A methionine on one of the target's helices lies at the heart of this site, offering a nonpolar surface between two glutamates. The target is the phage tail assembly chaperone protein (TAC) from Halobacteroidaceae, possibly a single domain of it, and the binder is a nanobody. Every structure and binding effect described here is computed, with nothing measured.

Target sequence: MRTIQIGNKELGLRATPLALLYYRQEFDEDLIEDLVSLQDMAKMADGDFSGFDSVKILQICYAMNKADNFGKQFHGFEKWLSELESIDFADENFMMNVIEEASDGFFRSAANGGNPKLKGK

Starting nanobody: EVQLVESGGGLVQAGGSLRLSCAASGFTVSENRMGWYRQAPGKQRVVVASINAVGFKFYPDSVKGRFTISRDNAKNTVYLQMNSLKPEDTAVYYCAKVTPGGSDNEYHWGQGTQVTVSS

Predicted structure:
């Protein structure tokens, strides 16, 4: 679980099975496949990737934020996005935190060659 | 102990190139978010490149296409290749290990290396 700051709001992010479900419900896509695609695109960009898919990052963030709010009423993606559009999404930390939470939650053993905490044992 | 030692700074003419190095110890660079930051006199420290454990990279528009972050995992070292340098790139450049936390990150900074770009 990770929290990101956007304007005066903190968004809780949870990379749980609920996020996988919510991603498919809202976007009719597979969150795991999209994460793998983002990782592959980062490798192919060999550095500066100007075509970075910020919408895909926002979709992943939405699903994890909805999962963190399980049991509460929650907006659809467009309404959710309209509120966040008044906030600067060009922040480096937003994009990094979203990708890191998803990767840590779904690919803990395989996503990055191991978790530092697990290796520190 | 976490330690970061930057090197490679110096004086370079506009249009030139420099390669900064950040030798890390006390942790594994490939398993952590690493970044390069710069601070011009009288200004706050700002990111110019970052890379996370998955290999995801970020650059602000001011350096995109000119600066490239990379790492050599065998040497536990992070690099910043700076091309097409401009006088406005003049600053102290810092390497950092970044630990995400809520609204505020935790940073372990190196000592910094001066880059001066002359016309």
């Amino acid at each position: 679980m990770r929290t990101i700051q956007i304007g005066n709001k903190e968004l809780g992010l949870r990379a749980t099975p609920l996020a996988l479900l919510y991603y498919r419900q809202e976007f009719d896509e597979d969150l795991i496949e999209d994460l793998v695609s983002l990782q592959d695109m980062a490798k192919m960009a060999d550095g500066d990737f100007s075509g970075f898919d910020s919408v895909k990052i926002l979709q992943i963030c939405y699903a994890m934020n909805k999962a963190d709010n399980f049991g509460k009423q929650f907006h659809g993606f467009e309404k959710w996005l309209s509120e966040l559009e008044s906030i600067d999404f060009a922040d480096e930390n937003f994009m990094m935190n979203v990708i890191e939470e998803a990767s840590d939650g779904f690919f803990r053993s395989a996503a990055n060659g191991g978790n530092p905490k697990l290796k520190g044992k | 102990e976490v330690q970061l030692v930057e090197s490679g700074g110096g004086l370079v003419q506009a249009g030139g190139s420099l390669r900064l190095s950040c030798a890390a110890s006390g942790f594994t660079v490939s398993e952590n978010r690493m970044g390069w930051y710069r601070q011009a006199p009288g200004k706050q420290r700002v990111v110019v490149a970052s890379i996370n454990a998955v290999g995801f990279k970020f650059y602000p528009d001011s350096v995109k296409g000119r600066f490239t972050i990379s790492r050599d995992n065998a040497k536990n070292t992070v690099y910043l290749q700076m091309n097409s340098l401009k006088p406005e790139d003049t600053a102290v450049y810092y390497c950092a290990k970044v630990t995400p936390g809520g609204s505020d990150n935790e940073y372990h900074w190196g000592q910094g290396t001066q880059v001066t770009v002359s016309s």

That methionine, target M96, initially touches the nanobody's R33 in CDR1 and its N52 and F56 in CDR2. Target E100 forms a salt bridge with R33, while target E92 meets the nanobody's V47, S50 and F58. Residues belong to the nanobody unless marked as the target's. Each mutant is compared with the parent sequence, the best design so far, which changes only when edits are kept.

G55->V/K57->R, in CDR2, is predicted to diminish binding. In the parent sequence, G55 grazes target A42 and K57 rests against target G47. The mutant cannot be placed reliably on the target, so its contacts offer no explanation.

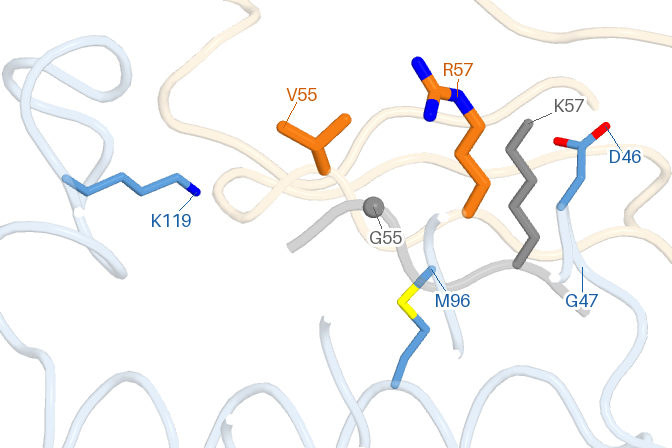
G55->V/K57->R is shown near target D46, G47 and M96, with old side chains gray, new ones orange and target residues blue. Dashes in these pictures mark polar contacts in a single prediction; only those that persist from model to model count as bonds in the text.

With E31->Y/S103->R, predicted binding is essentially unchanged, and the parent sequence stays. CDR1 position 31 trades a faint touch on target N115 for packing against target N112. In CDR3, arginine skims target Q5 and E10 just as serine does.

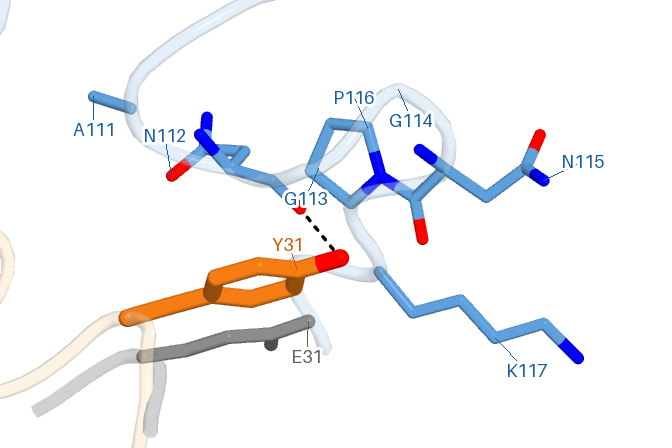
E31->Y is shown with target A111, N112 and N115.

N52->I/V54->A is predicted to boost binding. Isoleucine keeps the contacts with target M96 and E100 and adds target I99, plausibly matching this nonpolar patch better than an amide. The smaller A54 eases away from target Q39. Nearby, F56 gains target L38 and F58 gains target M96, although R33 loses its hydrogen bond to target N93. Both edits enter the parent sequence.

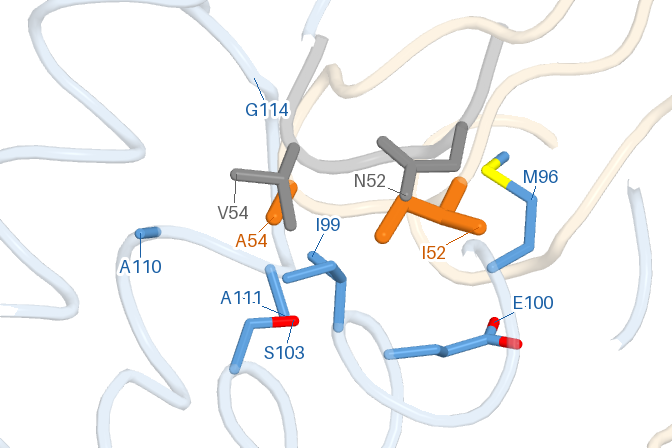
N52->I/V54->A appears beside target M96, I99, E100 and S103.

For I52->N/A54->T/S103->P, the predicted effect is negative. Restoring asparagine gives up target I99, T54 finds no lasting partner, and proline replaces a hydrogen bond to target E10 with packing. F56 and F58 also lose their newly gained contacts. Added hydrogen bonds from R33 and K57 apparently fail to compensate.

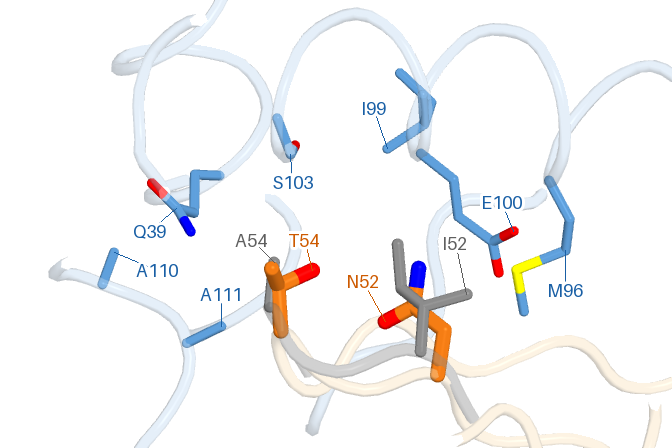
I52->N/A54->T is drawn with target Q39, M96, I99 and E100.

A54->V/E106->Y is predicted to destabilize the complex. Valine presses against target S103, F58 loses target D91, and CDR3 position 106 makes no stable contact with either side chain. This suggests a preference for a small residue at 54, though an indirect effect of the tyrosine remains possible.

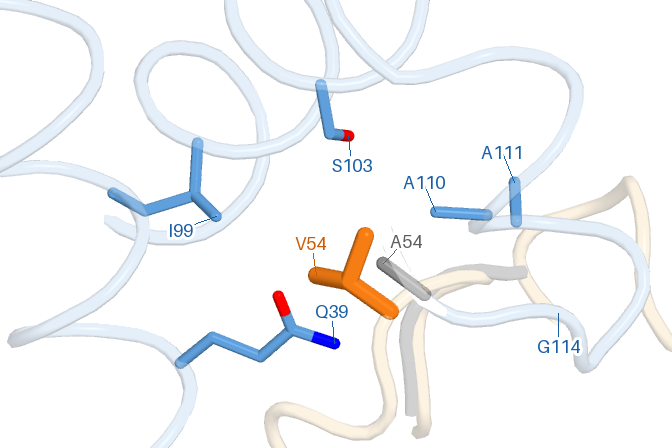
A54->V is shown among target Q39, I99 and S103.

A54->W/F58->N/G102->L is predicted to be damaging. Tryptophan reaches target L35, Q39, I99, S103 and F107. However, where the F58 ring covers target A90, D91, E92 and M96, asparagine retains only the methionine. In CDR3, leucine exchanges a backbone hydrogen bond to target T3 for packing. Any of the three could be responsible.

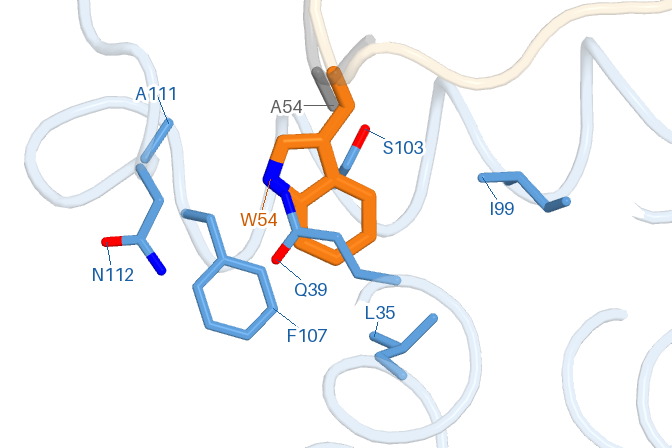
A54->W appears with target L35, Q39, I99, S103 and F107.

After R33->Y/F58->M, predicted binding is sharply reduced, and no dependable model of the complex emerges. R33 normally hydrogen-bonds to target N97 and pairs with target E100, a salt bridge that neutral tyrosine cannot make. Losing that charge along with the flat ring at 58 is a likely cause.

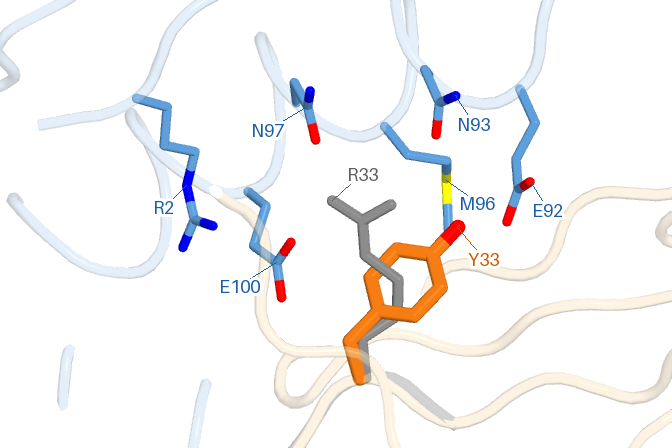
R33->Y is overlaid on the parent's pose, near target E92, M96, N97 and E100.

S30->G/S103->N/D104->N is predicted to be advantageous, and the mutant becomes the parent sequence. The contacts do not explain why. Positions 30 and 104 have no consistent partner before or after, and the hydrogen bond from 103 to target E10 fades to a light touch. Removing a negative charge may help against this acidic site.

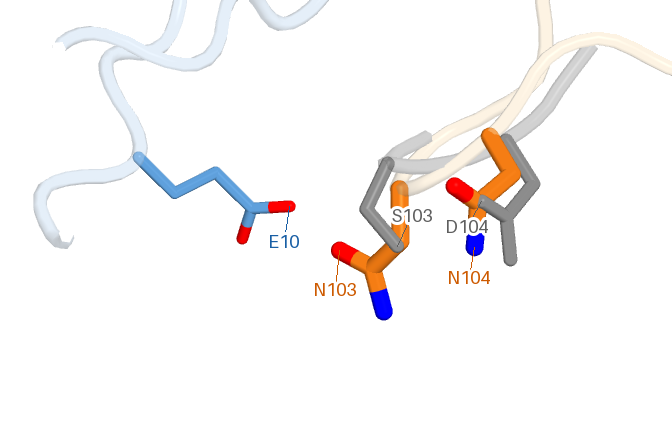
S103->N/D104->N is shown with target E10.

S50->Q/G55->N/F58->W reduces predicted binding. Glutamine lies against target E92 without the serine's hydrogen bond, tryptophan misses target D91, and N55, like glycine, only brushes target G47. R33 also loses a salt bridge to target E92, so the larger side chains may disturb the polar contacts around that glutamate.

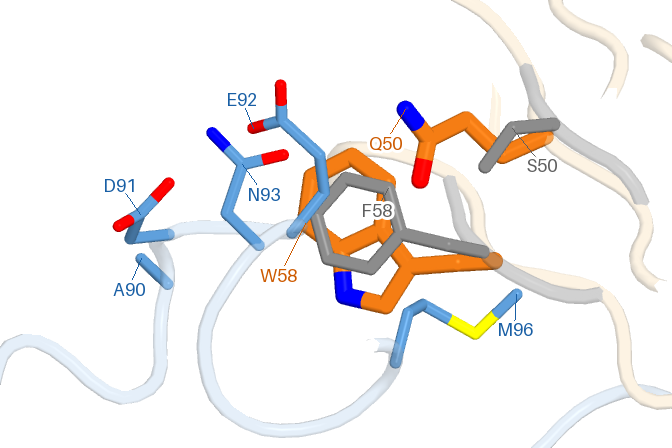
S50->Q/F58->W is drawn beside target A90, D91, E92 and M96.

The predicted effect of A54->W/K57->S is negative. Tryptophan again packs broadly and now adds a backbone hydrogen bond with target Q39. Serine, though, forfeits the lysine's salt bridge to target D46 and its hydrogen bonds to the backbone of target D46 and G47. Extra packing at 54 seems a poor trade for this hold on the target's loop.

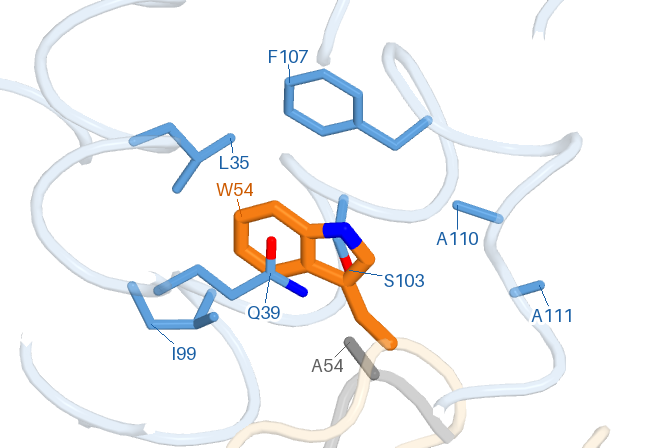
A54->W is shown amid target L35, Q39, I99 and F107.

F56->T/K57->V is predicted to diminish binding greatly. F56 nestles among target L38, Q39, A42, F49 and I99. Threonine packs against only the last two, although it hydrogen-bonds to target Q39. Valine loses the lysine's polar bonds, and I52 slips off target I99. The pair probably weakens the nonpolar cluster and the loop contact together.

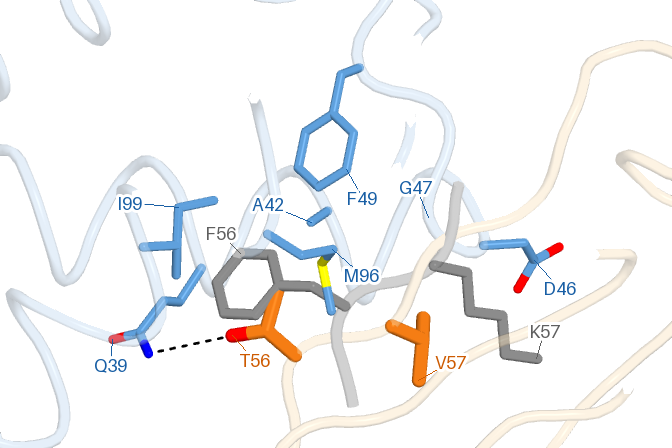
F56->T/K57->V appears with target Q39, D46, G47, F49 and I99.

F56->R/F58->N is predicted to be severely damaging. The mutant's placement is uncertain, so its contacts are unknown. Both CDR2 rings are gone, and burying a charged arginine in the largely hydrophobic surroundings of F56 would presumably be costly.

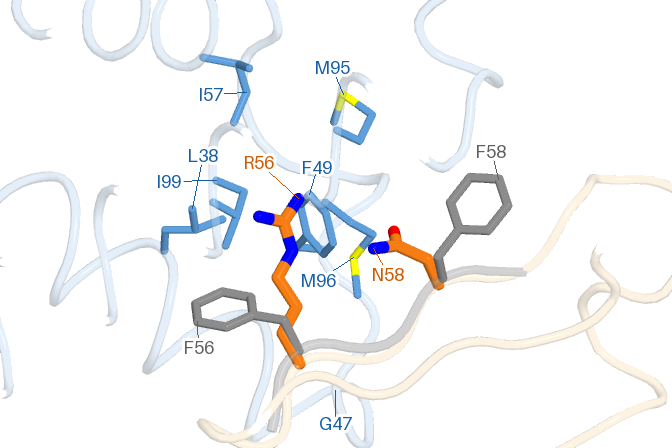
F56->R/F58->N is superimposed on the parent's pose, with target L38, F49, M95, M96 and I99.

With T99->D/N103->P, predicted binding is improved, and both CDR3 edits are kept. Whereas asparagine only grazes target E10, proline lies against target strand residues T3, I4, Q5 and E10. New hydrogen bonds join Y37 to target E92, N105 to target N97 and Y107 to target N93, while G102 loses its bond to target T3. D99 has no steady partner on the target, but either edit may help shape the loop.

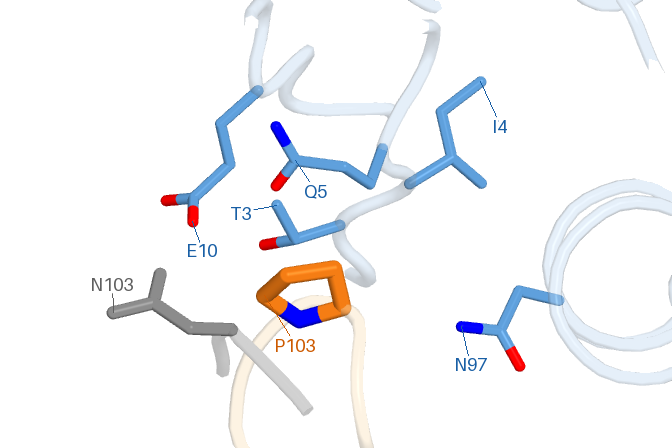
N103->P is shown beside target T3, I4, Q5 and E10.

E31->Y/F56->H/P100->E is predicted to destabilize the complex strongly, leaving no trustworthy structure. E31->Y was part of a tolerated pair earlier, so suspicion falls on the other edits. Histidine is more polar than the phenylalanine it replaces, and glutamate removes a rigid proline that rests on target R2.

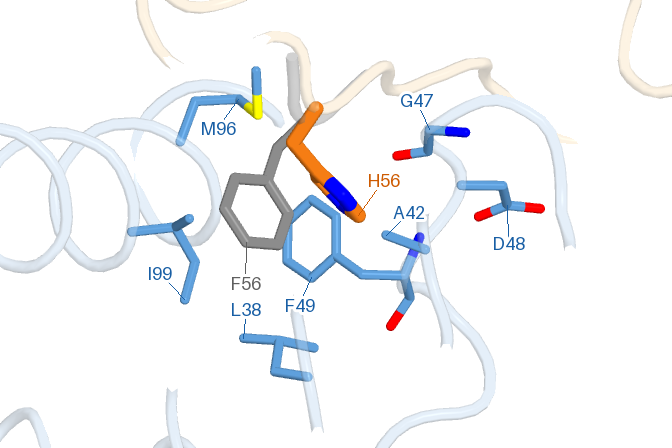
F56->H is laid onto the parent's pose, among target L38, A42, F49 and I99.

For I52->L/D99->T/N105->Y, predicted binding is greatly reduced. Leucine touches the same residues as isoleucine, and position 99 still lacks a steady contact. Tyrosine keeps the hydrogen bond to target N97 but loses the one to target N93, while F58 leaves target A90 and D91. These modest shifts only partly account for so large an effect.

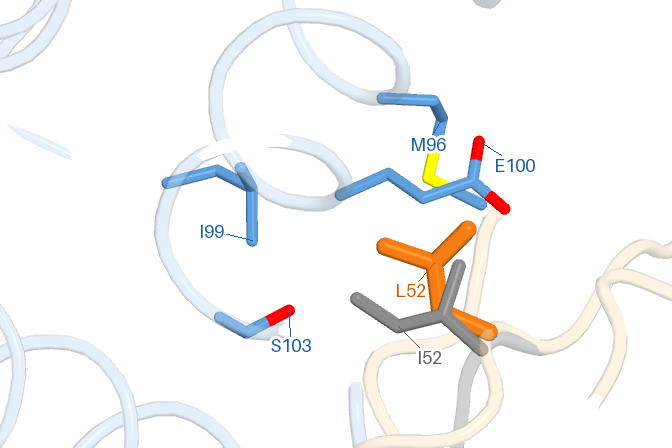
I52->L is drawn with target M96, I99 and E100.

A54->L/P103->N has a strongly negative predicted effect. Leucine gains packing on target Q39, S103 and F107, but asparagine retains only target E10 from the proline's strand contacts, and Y107 loses its hydrogen bond to target N93. A looser CDR3, added bulk at 54, or both could explain this.

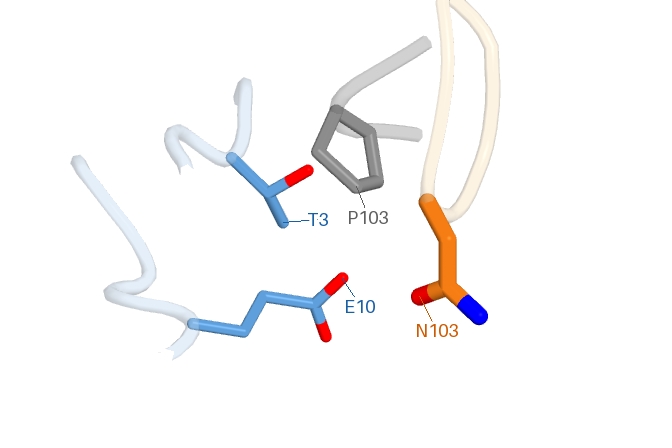
P103->N is shown near target T3 and E10, with the parent overlaid on the mutant's pose.

The best design overall carries S30->G/N52->I/V54->A/T99->D/S103->P/D104->N. Its interface is modelled with confidence, and its predicted binding is much improved over the start.

Final nanobody: EVQLVESGGGLVQAGGSLRLSCAASGFTVGENRMGWYRQAPGKQRVVVASIIAAGFKFYPDSVKGRFTISRDNAKNTVYLQMNSLKPEDTAVYYCAKVDPGGPNNEYHWGQGTQVTVSS

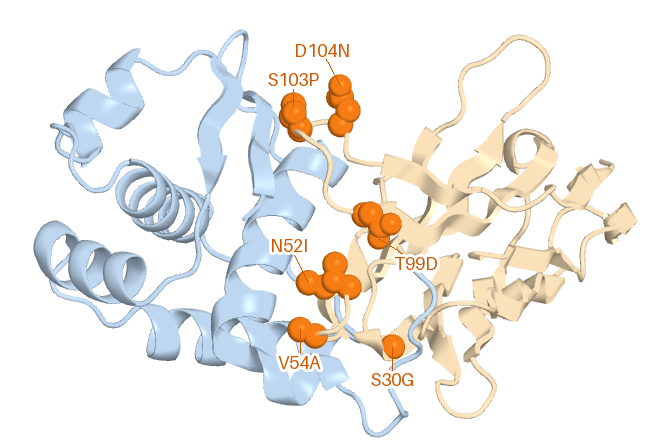
The whole final complex has the target in pale blue, the nanobody in pale orange and side chains that differ from the start as orange spheres.

Against this target, the predictions favor a hydrophobic CDR2: isoleucine at 52 over target M96 and I99, phenylalanine at 56 toward target L38 and F49, and phenylalanine at 58 across target A90 to E92. Around it they favor positive charges, with R33 pairing with target E92 and E100, and K57 with target D46. Hydrogen bonds run from Y37 and S50 to target E92, and from N105 and Y107 to the target's helical asparagines. Proline at 103, accompanied by D99, suits the target's strands.

Because the edits come in groups, these individual preferences remain inferences. The predictions argue against replacing either CDR2 phenylalanine, removing the charge at 33 or 57, or enlarging 50, 55 or 105. They also favor alanine at 54, since every mutant that enlarges it fares worse, even when the new side chain touches more of the target.